# Substitutions in a nanobody against a PadR-family regulator

The target is a transcription regulator containing a PadR N-terminal domain, and the binder is a 126-residue nanobody (VHH).

Target sequence: MDTEPHLKKFQKELAAGTVSLVLLAVLARSDEPLYGYQIAKRLEQTGDPLLGGRQSALYPVLRNLSAAGLAESHVEPSVAGPPRRYYRITALGRAVLDAWLATWNTTRDTVDSVLKGLPK

Starting nanobody: EVQLVESGGGVVQPGGSLRLSCAASGFTIGNESTHWVRQAPGKGPEWVSSILRTGGATLYADSVKGRFTISRDNSKNTLYLQMNSLRPEDTALYYCARTSIPGAGLDTLSGLFNYSSQGTLVTVSS

Co-folded model of the target and the binder:
Amino acid sequence: MDTEPHLKKFQKELAAGTVSLVLLAVLARSDEPLYGYQIAKRLEQTGDPLLGGRQSALYPVLRNLSAAGLAESHVEPSVAGPPRRYYRITALGRAVLDAWLATWNTTRDTVDSVLKGLPK
Amino acid sequence: EVQLVESGGGVVQPGGSLRLSCAASGFTIGNESTHWVRQAPGKGPEWVSSILRTGGATLYADSVKGRFTISRDNSKNTLYLQMNSLRPEDTALYYCARTSIPGAGLDTLSGLFNYSSQGTLVTVSS
């Protein structure tokens, strides 16, 4: 019995529920605006590629964060390459992140409580 | 039942001041980030200010920074917005709000916030 399709579906569901939180947090921890490569690089430093990986998968999420006003962007010309779009968290984004962190902490504790006692 | 009930709106001349209140029930106001959001006639909602849960850090939209002050009184379970140097563009229905659960529509500002009352009207006119 092949379990790979079920694992891929589960991983996709986890990513869909967490990626906005993770990307907003990456922007909030940075003192400087970040462009796509830099964001992807910081996600790789989390170790597990389930939330990070392909740079092209990040742009729809960044677009949605911008549309909601949680992030903003600007374009800078590049001397040696194509123009880059830089992102930074907005003040609204910081307020929403604070609330989302509280929700995440509750969700994490609830899941861990239910999973307690299962083999690690 | 969670409720947020706004009061303190009114008519004021440009340059004037008003203080809005938001009485919370069904939850402890200091345990959550809470927000002021406004909606001018014919426009979509606009975030104004937030006060964060622990520590009470305050955040403001650029359009109101330096003129508006958000605060809360945990003993009265009440959120406040002190509005100074009011301008005609501040005319709006003002709501206090809680943050929506993640997974609501991120492509609209109204999906970010939960409201439970009609708001309080502020009119700034000469």
């Amino acid at each position: 019995m092949d379990t790979e399709p079920h694992l891929k579906k589960f991983q996709k569901e986890l990513a869909a529920g967490t990626v906005s939180l993770v990307l907003l947090a990456v922007l909030a921890r940075s003192d400087e605006p970040l462009y796509g490569y830099q964001i992807a690089k910081r996600l790789e430093q989390t170790g597990d590629p389930l939330l990070g990986g392909r740079q092209s998968a990040l742009y729809p999420v960044l677009r949605n964060l911008s549309a909601a006003g949680l992030a903003e962007s600007h374009v800078e010309p590049s001397v040696a390459g194509p123009p880059r779009r830089y992102y930074r968290i907005t003040a609204l984004g910081r307020a929403v992140l604070d609330a989302w962190l509280a929700t995440w902490n509750t969700t994490r504790d609830t899941v861990d409580s239910v999973l307690k006692g299962l083999p690690k | 039942e969670v409720q947020l009930v706004e009061s303190g709106g009114g008519v004021v001349q440009p340059g004037g001041s008003l203080r809005l209140s938001c009485a919370a029930s069904g939850f402890t106001i200091g345990n959550e980030s809470t927000h002021w959001v406004r909606q001018a006639p014919g426009k979509g909602p606009e975030w104004v200010s937030s006060i964060l849960r622990t520590g009470g850090a305050t955040l403001y939209a650029d359009s109101v920074k330096g003129r508006f002050t958000i605060s809360r009184d945990n003993s009265k379970n009440t959120l406040y917005l002190q509005m100074n140097s009011l301008r005609p563009e501040d005319t709006a229905l003002y709501y206090c709000a809680r943050t929506s659960i993640p997974g609501a529509g991120l492509d609209t500002l109204s999906g970010l916030f939960n409201y439970s009352s009609q708001g309080t009207l502020v009119t700034v006119s000469s």

The site is mostly helical. It takes in the target helix from A91 to T103, a patch formed by N64, A67, A68 and the loop residue L70, and a stretch around A16 and S20. Numbering is sequential along each chain and follows no antibody scheme.

All structures and binding outcomes here are computed, not measured. Each candidate is built on the best design so far, called the reference, and compared with it.

## 1. S100→A

After S100→A, the binder is predicted to match the reference in affinity. Either residue at this CDR3 position only grazes target W100, so the hydroxyl seems to contribute little. Binder R53 stops packing against target D98, at no evident cost. The starting design remains the reference.

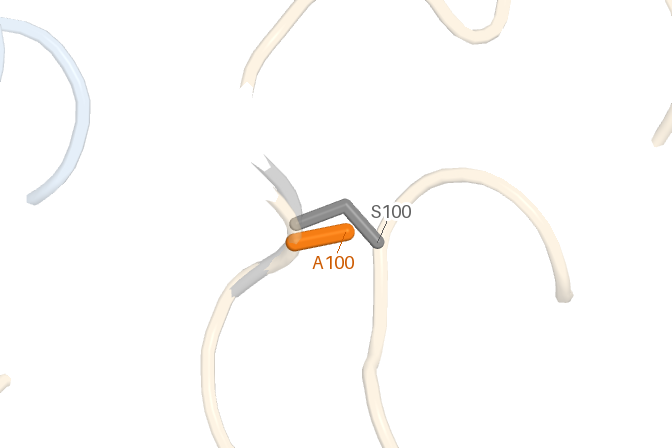
S100→A, with the old side chain gray and the new one orange; target residues, blue in close-ups, are too distant to be drawn here. The close-ups each come from a single predicted structure, whose polar contacts are dashed; a bond that most other predictions lack is treated as absent in the text.

## 2. L52→N

Under L52→N, the modelled interface becomes weaker. In CDR2, leucine rests against target A95 and D98, whereas the polar asparagine only brushes D98. Neighbouring binder R53 also loses its packing and backbone hydrogen bonds with D98, although binder S33 gains contact with target A99. Leucine probably both covers the helix and steadies the loop, and it stays.

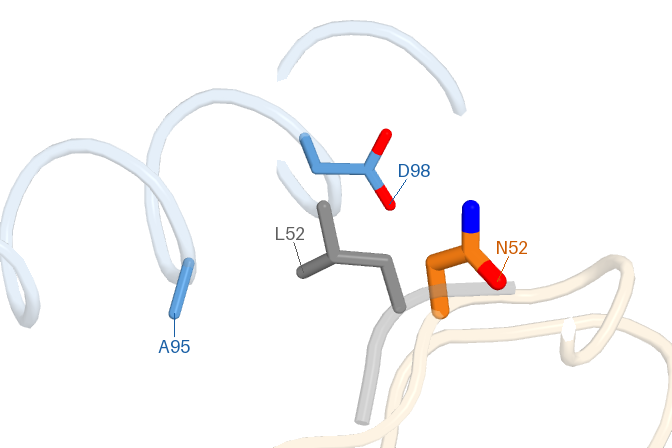
L52→N beside target A95 and D98.

## 3. R53→K and L112→P

With R53→K and L112→P, predicted affinity is severely compromised. In the reference, R53 forms a salt bridge and hydrogen bonds with target D98 and lies against A102, while L112 in CDR3 covers target A68 and L70. The candidate has no reliable pose. Lysine keeps the charge but lacks arginine's bonding geometry, and proline restricts the backbone, so either could be responsible. Neither is kept.

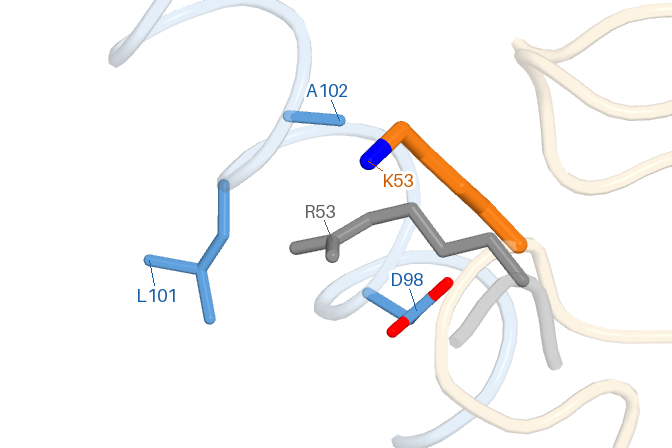
R53→K beside target D98, L101 and A102.

## 4. S33→T

For S33→T, the direction of predicted binding is upward. Threonine keeps this CDR1 position's hydrogen bond to target D98 and adds packing against A95 and A99. Its extra methyl group plausibly fills space over these small alanines. Binder T54 also gains a hydrogen bond to D98. This candidate becomes the reference.

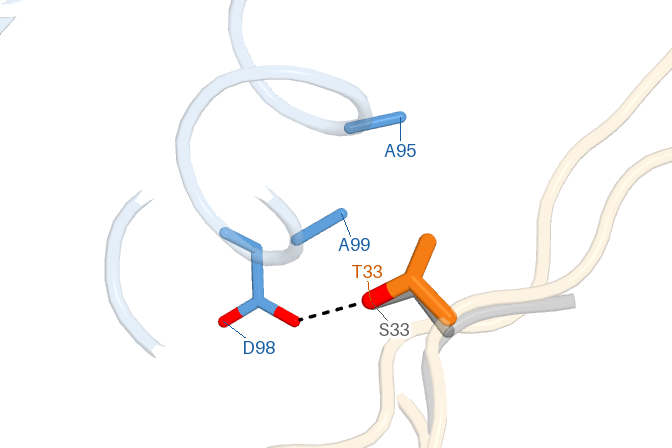
S33→T beside target A95, D98 and A99.

## 5. S110→A

After S110→A, the binder shows a predicted gain in affinity over the reference. Neither residue makes a consistent target contact, but the adjacent binder L109 now packs against target L92. The effect may be indirect, with alanine favoring a CDR3 shape that brings the two leucines together. A110 is carried forward alongside T33.

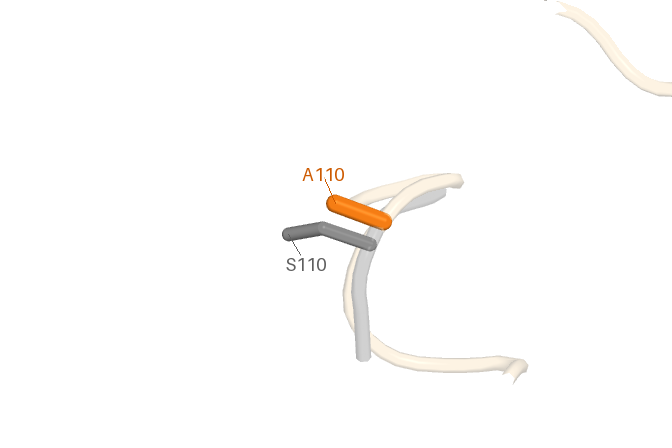
S110→A, with no target residue near enough to draw.

## 6. S50→D

Under S50→D, the interface is expected to become far weaker. Serine, at the base of CDR2, lightly touches target A95, and the aspartate variant cannot be placed with confidence. A likely explanation is the cost of burying a charge next to a nonpolar helix face. S50 stays.

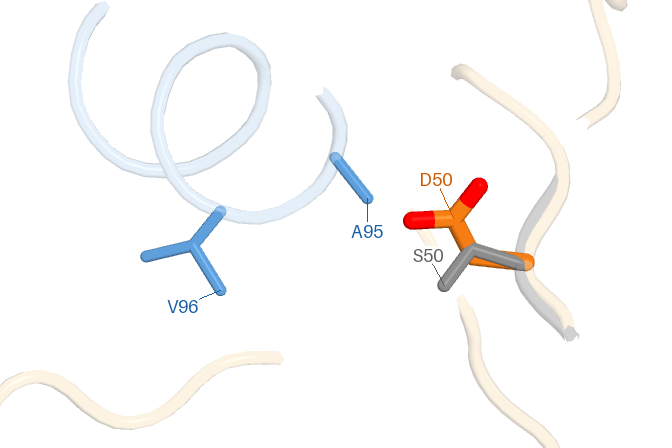
S50→D laid onto the earlier design's pose, with target A95 and V96.

## 7. T54→K and L106→M

With T54→K and L106→M, predicted affinity is essentially unaltered. Lysine gives up threonine's hydrogen bond to target D98 and only skims that residue, despite their opposite charges. In CDR3, methionine lies against target W100 as leucine does. The two effects could be small or could offset each other, and the reference is unchanged.

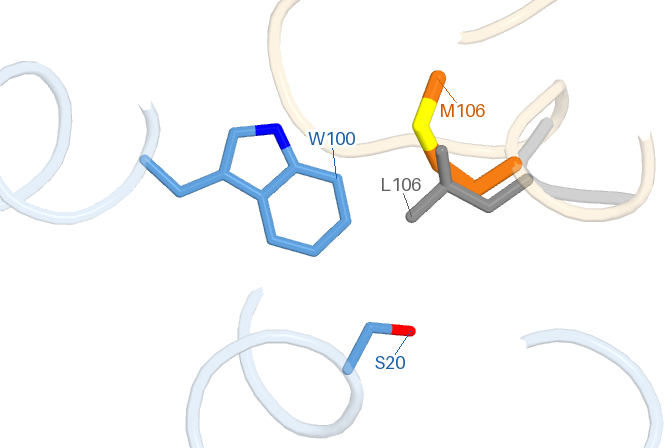
L106→M beside target S20 and W100.

## 8. S100→A

For S100→A, now alongside T33 and A110, predicted binding moves in neither direction. In this background, binder residue 100 hydrogen-bonds to target W100 through its backbone, which alanine does just as serine does. The substitution is not adopted here.

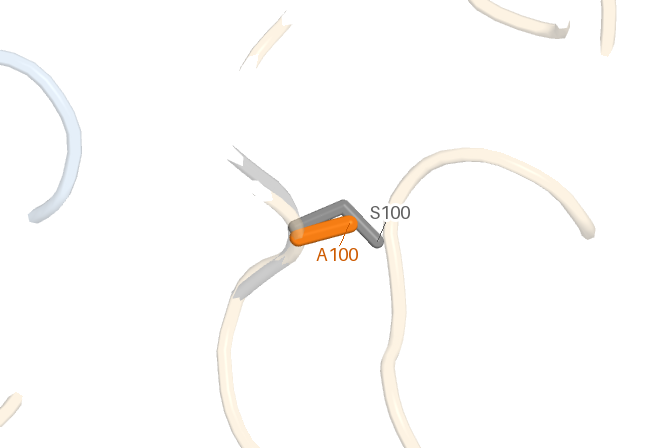
S100→A, with no target residue within drawing distance.

## 9. T33→D and L109→I

After T33→D and L109→I, the binder shows a large predicted loss in affinity. No trustworthy pose emerges. In the reference, T33 sits over target A95 and A99 and bonds to D98, while L109 meets target L92. Aspartate would put a negative charge beside D98, which makes it a natural suspect, but isoleucine's different branching could also matter. Both are dropped.

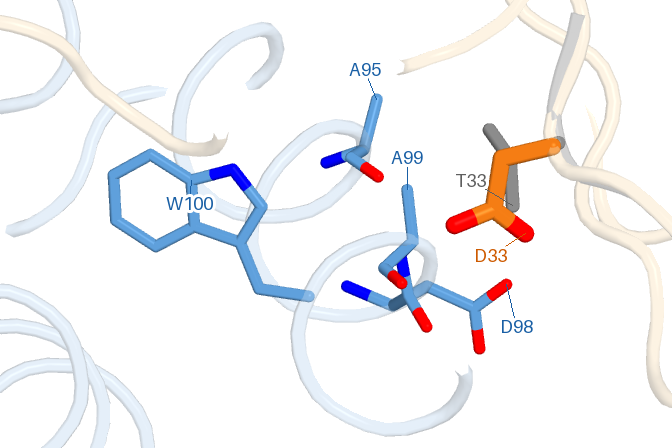
T33→D laid onto the earlier design's pose, with target A95, D98, A99 and W100.

## 10. S100→A and I101→P

Under S100→A and I101→P, the computed interface becomes stronger. A100 keeps the backbone hydrogen bond to target W100. Isoleucine grazes target W100 and T103, and proline grazes only W100, but further along CDR3, binder A104 gains packing against target A16.

Since S100→A alone is neutral on the same reference, the gain points to proline, by itself or together with alanine. Its ring may hold the loop in a shape suited to the site. Both substitutions enter the reference.

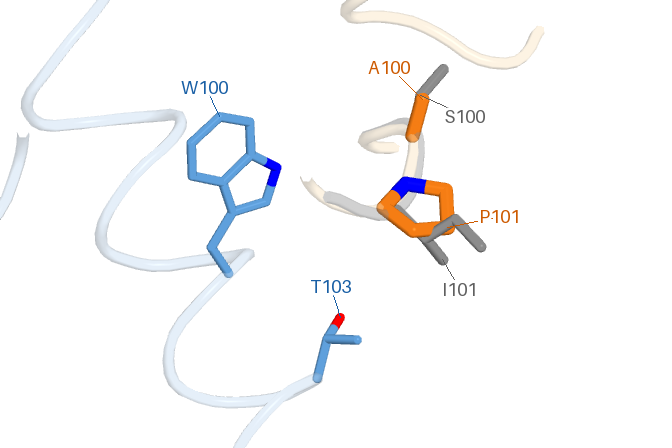
S100→A and I101→P beside target W100 and T103.

## 11. R53→H and L112→D

With R53→H and L112→D, predicted affinity is heavily compromised. Histidine retains a backbone hydrogen bond to target D98 but loses the salt bridge and the packing against D98 and A102. Aspartate hardly engages target A68, L70 and L92, the hydrophobic patch that leucine covers.

Binder A104, D107 and L109 also lose their packing against target A16, N64 and L92, respectively. With both loops disturbed, the loss cannot be assigned to one substitution. The reference stands.

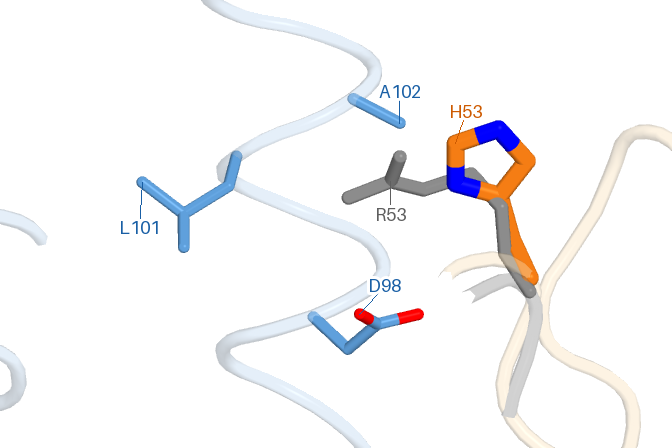
R53→H beside target D98, L101 and A102.

## 12. G103→Y and A104→N

For G103→Y and A104→N, predicted binding stays about level. Glycine's backbone hydrogen bond to target S20 disappears, and tyrosine finds no lasting contact. Asparagine still rests against target A16 but lacks alanine's backbone hydrogen bonds to A16 and N64. The contacts do not explain why these CDR3 losses cost so little. Neither substitution is kept.

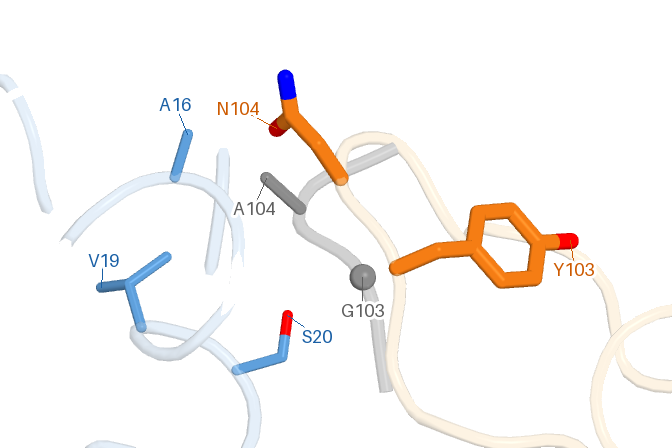
G103→Y and A104→N beside target A16, V19 and S20.

## 13. T33→M and T54→R

After T33→M and T54→R, the binder's expected affinity falls far below the reference's. Methionine reaches target V96 as well as A95 and A99, but loses threonine's hydrogen bond to D98. Arginine gives up T54's hydrogen bonds to D98 and makes no stable contact.

Binder L52 also loses its packing against D98, R53 loses a backbone bond to it, and framework W47 comes off target A91. The pair seems to unravel the network around D98, and it is discarded.

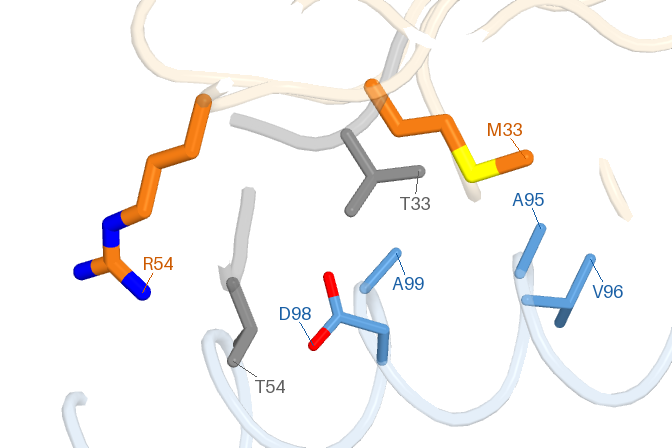
T33→M and T54→R beside target A95, V96, D98 and A99.

## 14. T33→F and T108→Y

Under T33→F and T108→Y, the interface is predicted to become much weaker. There is no dependable pose to inspect. Phenylalanine cannot replace threonine's hydrogen bond to target D98 and may be too bulky for the space over A95 and A99. In CDR3, T108 only skims target A67 and A68, where tyrosine could also cause crowding. Both threonines stay.

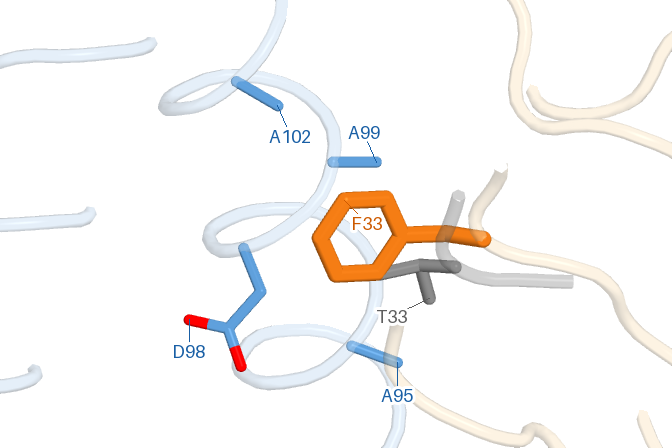
T33→F beside target A95, D98, A99 and A102.

## 15. L59→M

With L59→M, modelled affinity is effectively unaltered. On the strand following CDR2, leucine contacts target R94 and A95, whereas methionine contacts A91 and R94. This looks like an even exchange of nonpolar packing, and L59 is retained.

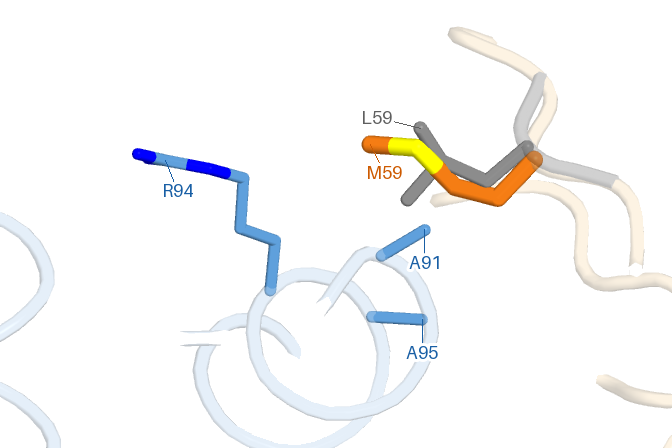
L59→M beside target A91, R94 and A95.

## The best design

Candidate 10 ranks highest, carrying S33→T, S100→A, I101→P and S110→A. It is predicted to bind far better than the starting nanobody, and its interface is modelled with confidence.

Final sequence: EVQLVESGGGVVQPGGSLRLSCAASGFTIGNETTHWVRQAPGKGPEWVSSILRTGGATLYADSVKGRFTISRDNSKNTLYLQMNSLRPEDTALYYCARTAPPGAGLDTLAGLFNYSSQGTLVTVSS

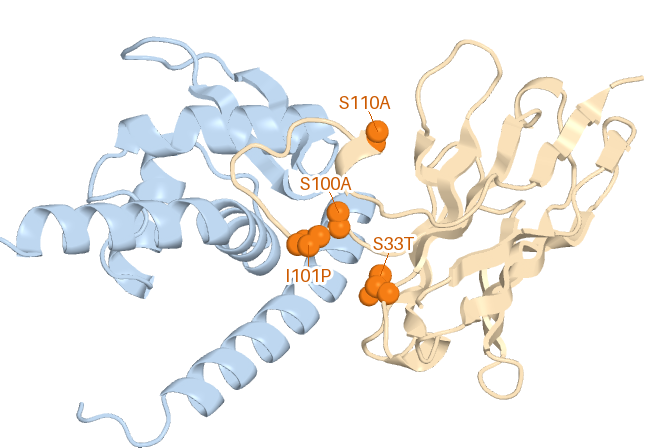
The final complex, with the target pale blue, the binder pale orange and side chains that differ from the start as orange spheres.

## What this target wants from a binder

The predictions favor a polar network around target D98, flanked by nonpolar packing. On the binder, that means a compact threonine at 33, a hydrophobic leucine at 52 and arginine at 53 for the salt bridge. T54 adds hydrogen bonds, although a candidate with lysine there holds level.

They also favor hydrophobic cover for target L92 and its surroundings, supplied by binder W47, L109, L112 and F113, while binder P102 and L106 meet target W100. Methionine appears acceptable at binder positions 59 and 106. Binder P101 and A110 seem to help by shaping CDR3, with little or no contact of their own.

The substitutions to avoid, on these predictions, are asparagine at 52 and aspartate at 50. Acidic or bulky residues at 33 and replacements of R53 or L112 also look risky, though each is seen only alongside a second substitution.